Interviewer: What is the target, and where does the antibody meet it?

Designer: It is a HicA family toxin from a type II toxin-antitoxin system of Anaerolinea sp. The site spans a helix, neighbouring strands and loops. All structures and binding effects here are computed predictions, not measurements.

Interviewer: The target sequence is: MGRLTGFSGREVRRVAVETGWEHLRTTGDHFHYGKVGNPLNLSIPDHRSIAPGTLRQIIKTMGLTPDEFLRLAKK

The starting antibody Fv, numbered sequentially along each chain, is: VH: QVQLKQSGPGLVQPGGSLSITCTVSGFLLSSYHMHWVRQSPGKGLEWLGVIWVDGSTLYNTPFTSRLSINKDNSKSQVFFKMNSLQSNDTAIYYCARTGPGSIRRLEYWGQGTLVTVSA VL: DIQMTQSPVILSVSPGERVSFSCRASQSVDFLLHWYQQRTNGSPRLLIKYDDILVSGIPSRFSGSGSGTDFTLSINSVESEDIADYYCQQSYGMISTFGAGTKLELK

Predicted complex (target, then binder):
Amino acid sequence: MGRLTGFSGREVRRVAVETGWEHLRTTGDHFHYGKVGNPLNLSIPDHRSIAPGTLRQIIKTMGLTPDEFLRLAKK
Amino acid sequence: QVQLKQSGPGLVQPGGSLSITCTVSGFLLSSYHMHWVRQSPGKGLEWLGVIWVDGSTLYNTPFTSRLSINKDNSKSQVFFKMNSLQSNDTAIYYCARTGPGSIRRLEYWGQGTLVTVSA
Amino acid sequence: DIQMTQSPVILSVSPGERVSFSCRASQSVDFLLHWYQQRTNGSPRLLIKYDDILVSGIPSRFSGSGSGTDFTLSINSVESEDIADYYCQQSYGMISTFGAGTKLELK
């Protein structure tokens, strides 16, 4: 649980584009993404810190494990 | 192979209309968004608009009153029409296709159509 | 509308030199910034997407950096085939815009 703390919306959006998610639009403080072959849309808040529970759901939607996300986010 | 081949008139009088046909091959037009971009010495590359896979369009604000983009998926053709041309509309006009899964990054471009509006 | 300002207008270099192209946005475009190359008599070619992600098939001597409003395209060691015009494009706004371009030429 503590491993998914301290990530900003920007860091999560970087992982999204690096893993093939395409920015569709920004509505309010949320960035929306889509990916070919995935019926779900990804919505990422533009927050300085994303709540770990919210981040876990975003990672799952990306089709990543927490370990895969952590490796991609450590650049 | 993905190819975009453009037609075009070349010379337009002020106040006239421009029509360009972009004929595509190597992909299904029903599966990709198609964009139009022009290039002029004064403004460089200028995005004009897009026709989405579902046939709806979005035009750059200055062109909304005089630009029309249509397509015929069965003929693999996209049609660009612009009215009321003036001298500052002299440019090379391109059709372009996005990459897979992309809606805004333009990976395949037509050869361009030079359009000159003479006074 | 988001204005994209590229500088300089012309870069003159010798083969093997490192060169950098500047692109500045009138407001933040996050990292939603892309770079294109256009050779003489050619159509534009996408080089870099989302600020710094190299497009498949593009030589590794090309790289991008920046964020927000200030972006840089770099060529580590210029080759003769790199002589072209270079454009940046933002996709943050509903209406996408390009810079006016920077011409790369040989001394």

How do they fit together?

Designer: Light Phe31 lies against the target's Arg10, Arg13, Arg14 and Val17, while light Asp30 and Asp52 form salt bridges with its Arg13 and Arg14. From heavy CDR-H3, Ile103 and Arg105 reach target Glu22.

Interviewer: The first candidate combines heavy tryptophan 52 to arginine, proline 100 to tyrosine and isoleucine 103 to serine. What happens?

Designer: Predicted binding is improved, and this becomes the working design. Ser103 still touches target Glu22, without isoleucine's backbone hydrogen bond or its contact with target Leu24. Positions 52 and 100 make no lasting contact before or after, but heavy Val53 now meets target Val36. No single edit can take the credit.

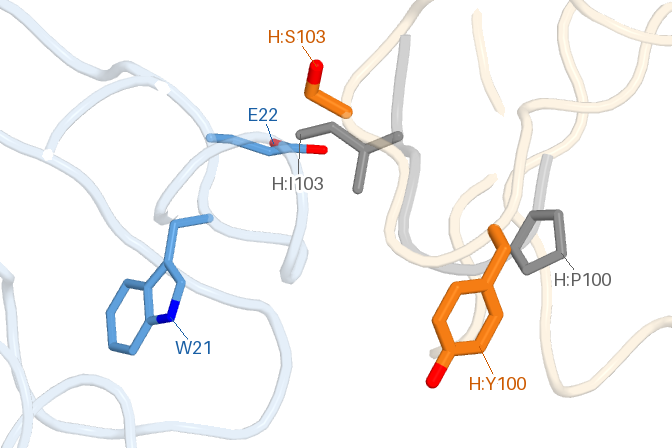
Heavy isoleucine 103 to serine and proline 100 to tyrosine near target Trp21 and Glu22, with old side chains gray, new ones orange and target residues blue. Dashes in these pictures mark polar contacts in a single prediction; the description keeps to bonds found in a majority of the models.

Interviewer: What about light isoleucine 53 to phenylalanine, in CDR-L2?

Designer: Predicted binding is essentially unchanged, so isoleucine stays. It rests against target Arg14, whereas the ring only grazes target Lys75. New contacts to target Glu18 may offset that loss and heavy Ser103's departure from target Glu22.

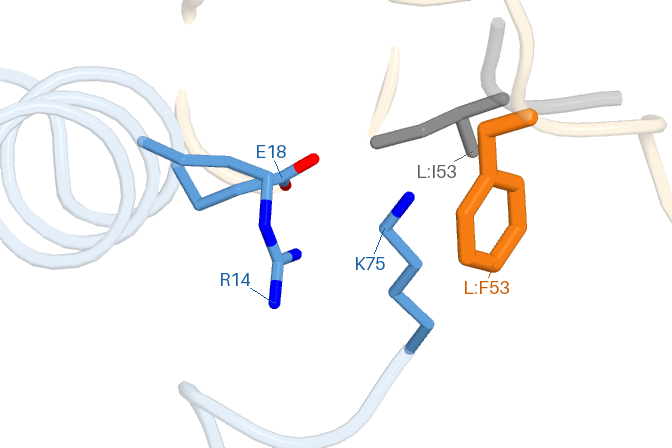
Light isoleucine 53 to phenylalanine, with target Arg14, Glu18 and Lys75.

Interviewer: And heavy serine 103 to arginine?

Designer: It scores below the working design. Arginine keeps the contact with target Glu22 and adds a salt bridge, but light Tyr92 loses its backbone hydrogen bond to target His23, and heavy Val53 leaves target Val36. Accommodating the long side chain may cost more than the charge pair returns.

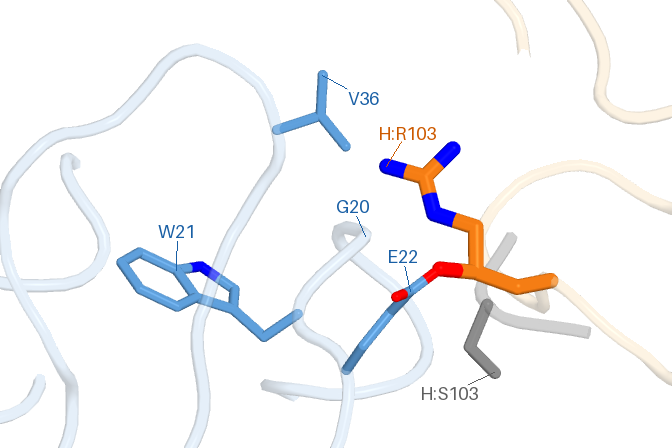
Heavy serine 103 to arginine, with target Gly20, Trp21, Glu22 and Val36.

Interviewer: Suppose heavy serine 103 to phenylalanine comes with light isoleucine 53 to threonine and tyrosine 92 to valine?

Designer: Predicted affinity decreases sharply. The original residues touch the target's Glu22, Arg14, and His23 and Thr26, respectively. With all three replaced, the model cannot place the antibody reliably, so neither new contacts nor individual blame can be assigned.

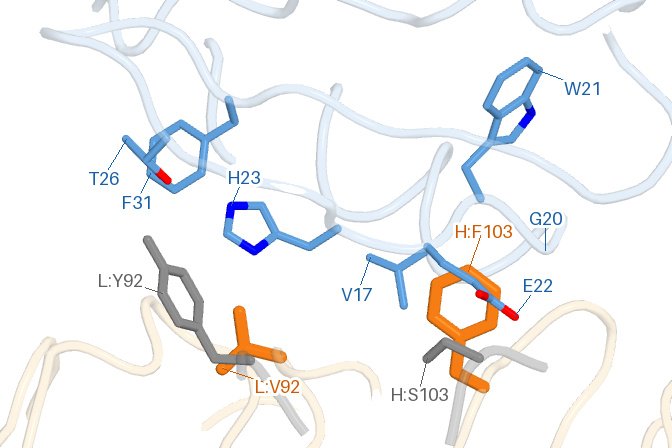
Light tyrosine 92 to valine and heavy serine 103 to phenylalanine, with target Glu22, His23 and Thr26.

Interviewer: How does light lysine 49 to tyrosine fare?

Designer: It scores about level with the working design and is not kept. Neither side chain at this framework position steadily touches the target, and the contacts gained and lost elsewhere appear to balance.

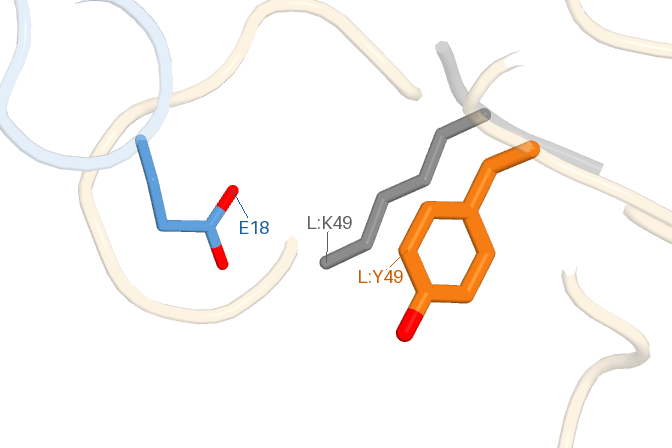
Light lysine 49 to tyrosine, with target Glu18.

Interviewer: Light phenylalanine 31 to asparagine, in CDR-L1?

Designer: That is computed to be strongly unfavorable. The ring covers the target's Val17, Arg10, Arg13 and Arg14, and with asparagine no dependable binding arrangement emerges. Arginine stems offer nonpolar surface, which a small polar amide probably cannot cover as a ring does.

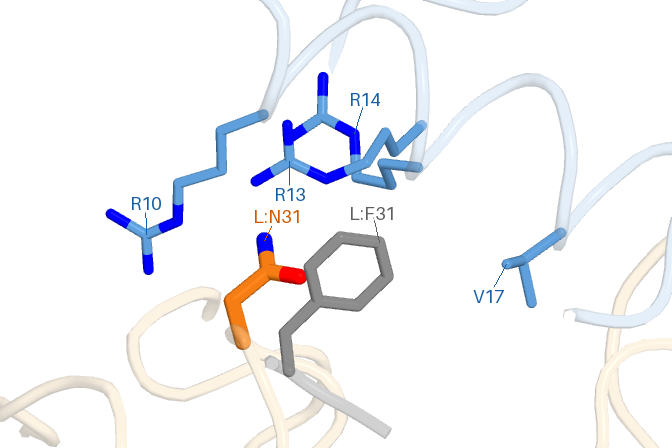
Light phenylalanine 31 to asparagine, with target Arg10, Arg13, Arg14 and Val17.

Interviewer: What does heavy serine 102 to glutamate do?

Designer: Predicted affinity increases, and the edit joins the working design. Serine only brushes target Glu22, while glutamate lies against target Glu18. Heavy Arg52 and Arg104 also gain salt bridges to target Glu22, and Arg52 reaches target Val36. Two glutamates do not attract, so the benefit plausibly comes from packing and better placement of those arginines.

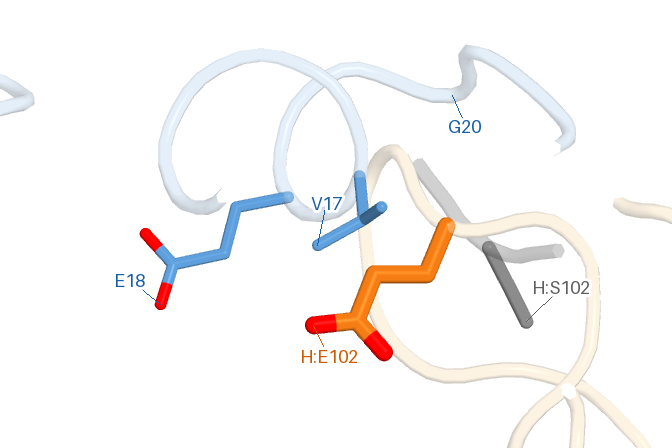
Heavy serine 102 to glutamate, with target Val17, Glu18 and Gly20.

Interviewer: And light aspartate 52 to tyrosine?

Designer: The edit is expected to hurt. It trades a salt bridge with target Arg14 for a glancing contact with target Arg10. Light Ile53 also leaves that Arg14, and heavy Glu102 leaves target Glu18. An acid seems better suited than a neutral ring beside these arginines.

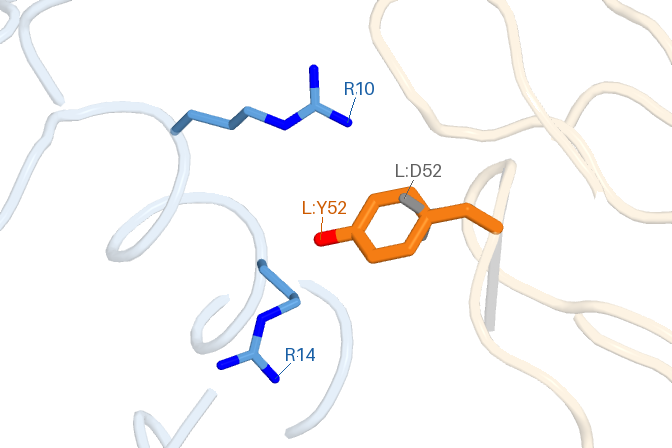
Light aspartate 52 to tyrosine, with target Arg10 and Arg14.

Interviewer: What comes of heavy valine 53 to glycine, in CDR-H2?

Designer: Predicted binding is reduced. Valine touches target Val36, and glycine has no side chain to do so. Neighbouring heavy Asp54 loses Val36 too, and heavy Arg52 loses its salt bridge to target Glu22, suggesting that a more flexible loop holds its contacts less well.

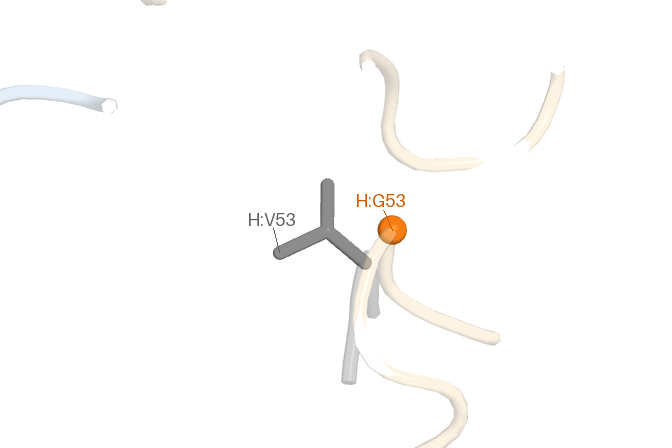
Heavy valine 53 to glycine, with no target residue near enough to draw.

Interviewer: Now take heavy serine 56 to threonine, glutamate 102 to arginine and arginine 104 to phenylalanine together.

Designer: This candidate scores below the working design. Thr56 skims target Val36, where serine has no contact. Position 102 leaves target Glu18 and puts a positive charge near target Lys35. Phe104 hardly reaches target Glu22, giving up arginine's salt bridge there and its hydrogen bond to the backbone of target His23. Either charge change could be responsible, but neither is isolated.

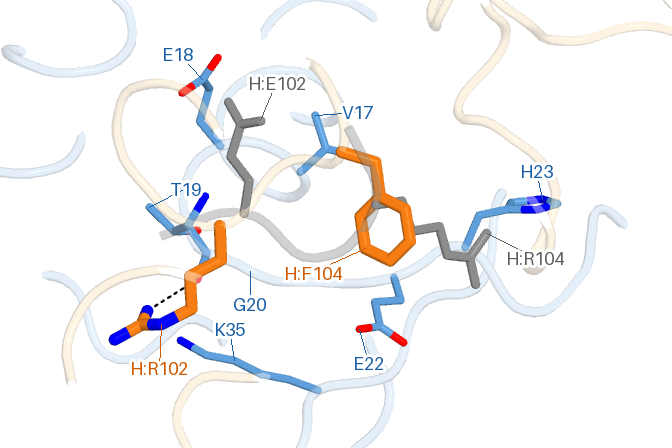
Heavy glutamate 102 to arginine and arginine 104 to phenylalanine, with target Glu18, Glu22, His23 and Lys35.

Interviewer: What about heavy glycine 101 to tyrosine?

Designer: It is computed to be unfavorable. Glycine forms a backbone-to-backbone hydrogen bond with target Gly20, whereas tyrosine makes no persistent contact. The antibody shifts, and heavy Arg52 and Asp54 leave target Val36. Such a close backbone approach probably leaves no room for a ring.

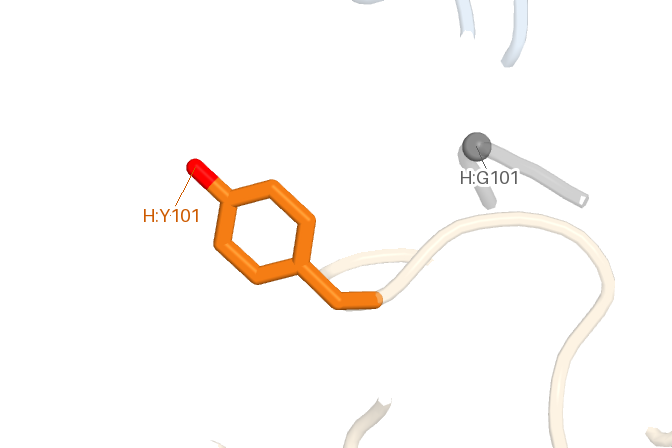
Heavy glycine 101 to tyrosine, with no target residue near enough to draw.

Interviewer: And light tyrosine 92 to arginine, in CDR-L3?

Designer: Predicted binding is greatly reduced. Tyrosine rests on target His23 and hydrogen-bonds to both it and target Thr26, while arginine scarcely touches His23. The antibody moves, and heavy Gly101 loses target Gly20. The rigid ring and its hydroxyl likely anchor this side, which would also fit the earlier candidate containing valine here.

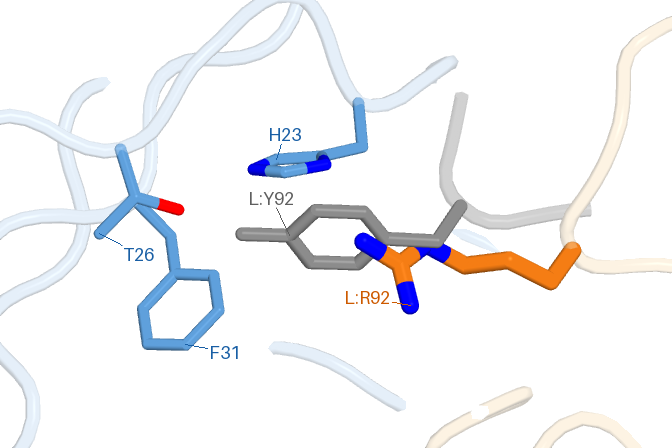
Light tyrosine 92 to arginine, with target His23, Thr26 and Phe31.

Interviewer: How about light leucine 32 to tyrosine?

Designer: Predicted affinity decreases. Leucine sits against target Val17. Tyrosine instead hydrogen-bonds to the target's Arg13 and Tyr33 and touches its His23 and Phe31. But the antibody shifts, pulling heavy Asp54, Gly101 and Glu102 off their partners. The local gains apparently cost too much of the heavy chain's fit.

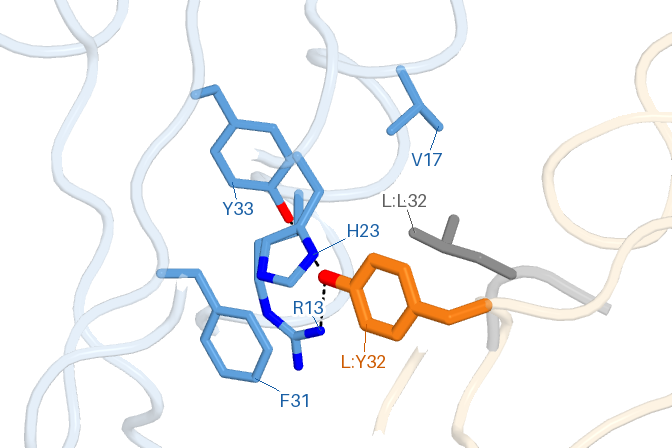
Light leucine 32 to tyrosine, with target Arg13, Val17, His23, Phe31 and Tyr33.

Interviewer: What does heavy serine 103 to arginine do with Glu102 now beside it?

Designer: It scores far below the working design. Arginine lies against target Gly20 in place of serine's contact with target Glu22, and forms no salt bridge. That hardly explains so large a drop, though both arginine candidates suggest this position prefers something small.

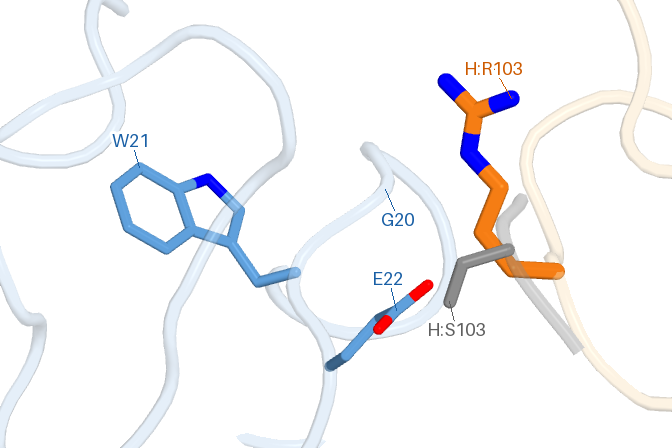
Heavy serine 103 to arginine, with target Gly20, Trp21 and Glu22.

Interviewer: And heavy leucine 106 to isoleucine?

Designer: This edit is expected to help, and it enters the working design. Neither residue has a stable target contact, so the effect is presumably indirect, perhaps through the shape of CDR-H3. Heavy Ser103 gains hydrogen bonds to target Glu22 and the backbone of target Gly20, and light Tyr92 adds one to target His23. Meanwhile light Tyr50 leaves target Glu18, and light Asp52 and Ile53 leave target Arg14, so that salt bridge appears dispensable.

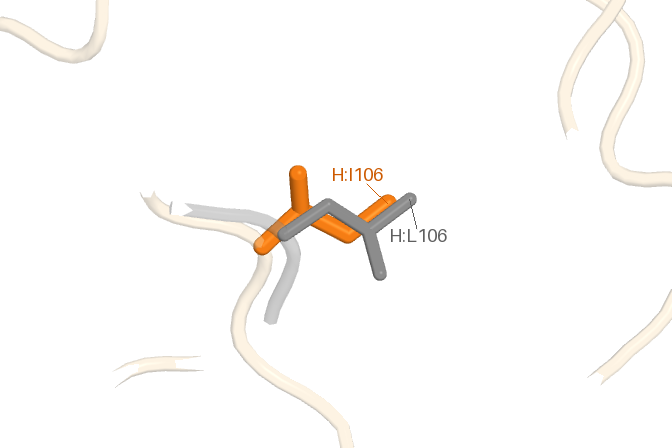
Heavy leucine 106 to isoleucine, with no target residue near enough to draw.

Interviewer: What about heavy arginine 52 to phenylalanine?

Designer: Predicted binding is reduced. Arginine touches target Val36, but phenylalanine finds no regular partner, much like the original tryptophan. The antibody shifts, and heavy Asp54, Gly101 and Glu102 lose their contacts. A long, flexible, charged side chain seems to suit this spot better than a ring.

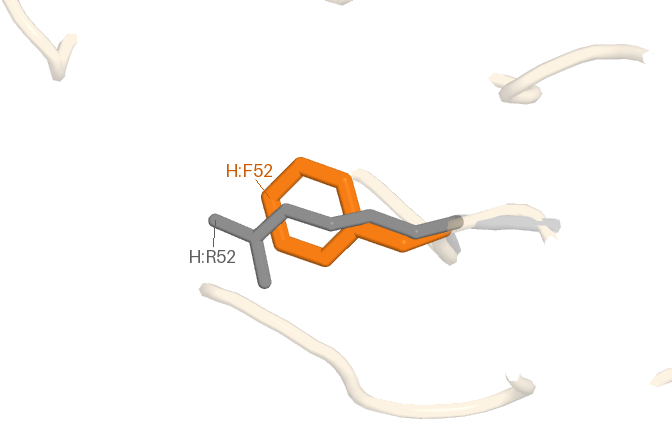
Heavy arginine 52 to phenylalanine, with no target residue near enough to draw.

Interviewer: Which design is best overall?

Designer: The one carrying heavy Arg52, Tyr100, Glu102, Ser103 and Ile106, with the light chain unaltered. It scores far above the start, and its interface is predicted with confidence. Its sequence is: VH: QVQLKQSGPGLVQPGGSLSITCTVSGFLLSSYHMHWVRQSPGKGLEWLGVIRVDGSTLYNTPFTSRLSINKDNSKSQVFFKMNSLQSNDTAIYYCARTGYGESRRIEYWGQGTLVTVSA VL: DIQMTQSPVILSVSPGERVSFSCRASQSVDFLLHWYQQRTNGSPRLLIKYDDILVSGIPSRFSGSGSGTDFTLSINSVESEDIADYYCQQSYGMISTFGAGTKLELK

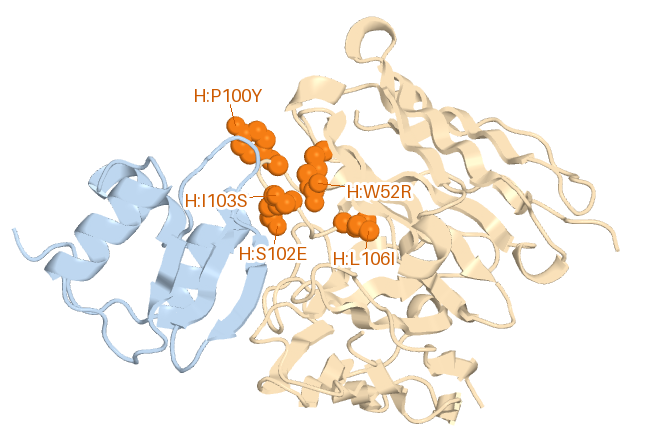
The final complex, with the target pale blue, the binder pale orange and side chains that differ from the start as orange spheres.

Interviewer: So what does this target want from a binder?

Designer: On the light chain, the predictions favor an aromatic ring at 31 over the target's arginine-rich helix, leucine at 32 against its Val17, and tyrosine at 92 for its His23 and Thr26. Acids complement that helix: in the final model, light Asp30 pairs with target Arg13 and light Asp51 with target Arg10.

On the heavy chain, they favor glycine at 101 against target Gly20, glutamate at 102 beside target Glu18, and a small hydrogen-bonding serine at 103 with arginine at 104 for target Glu22. Isoleucine at 106 seems to support that loop, while Arg52 and Asp54 meet target Val36, with valine preferred to glycine between them.

They argue against replacing the rings at light 31 and 92, adding bulk at heavy 101, heavy 103 or light 32, and putting a ring at position 52 of either chain. An extra salt bridge or hydrogen bond is not expected to help if it displaces the rest of the interface.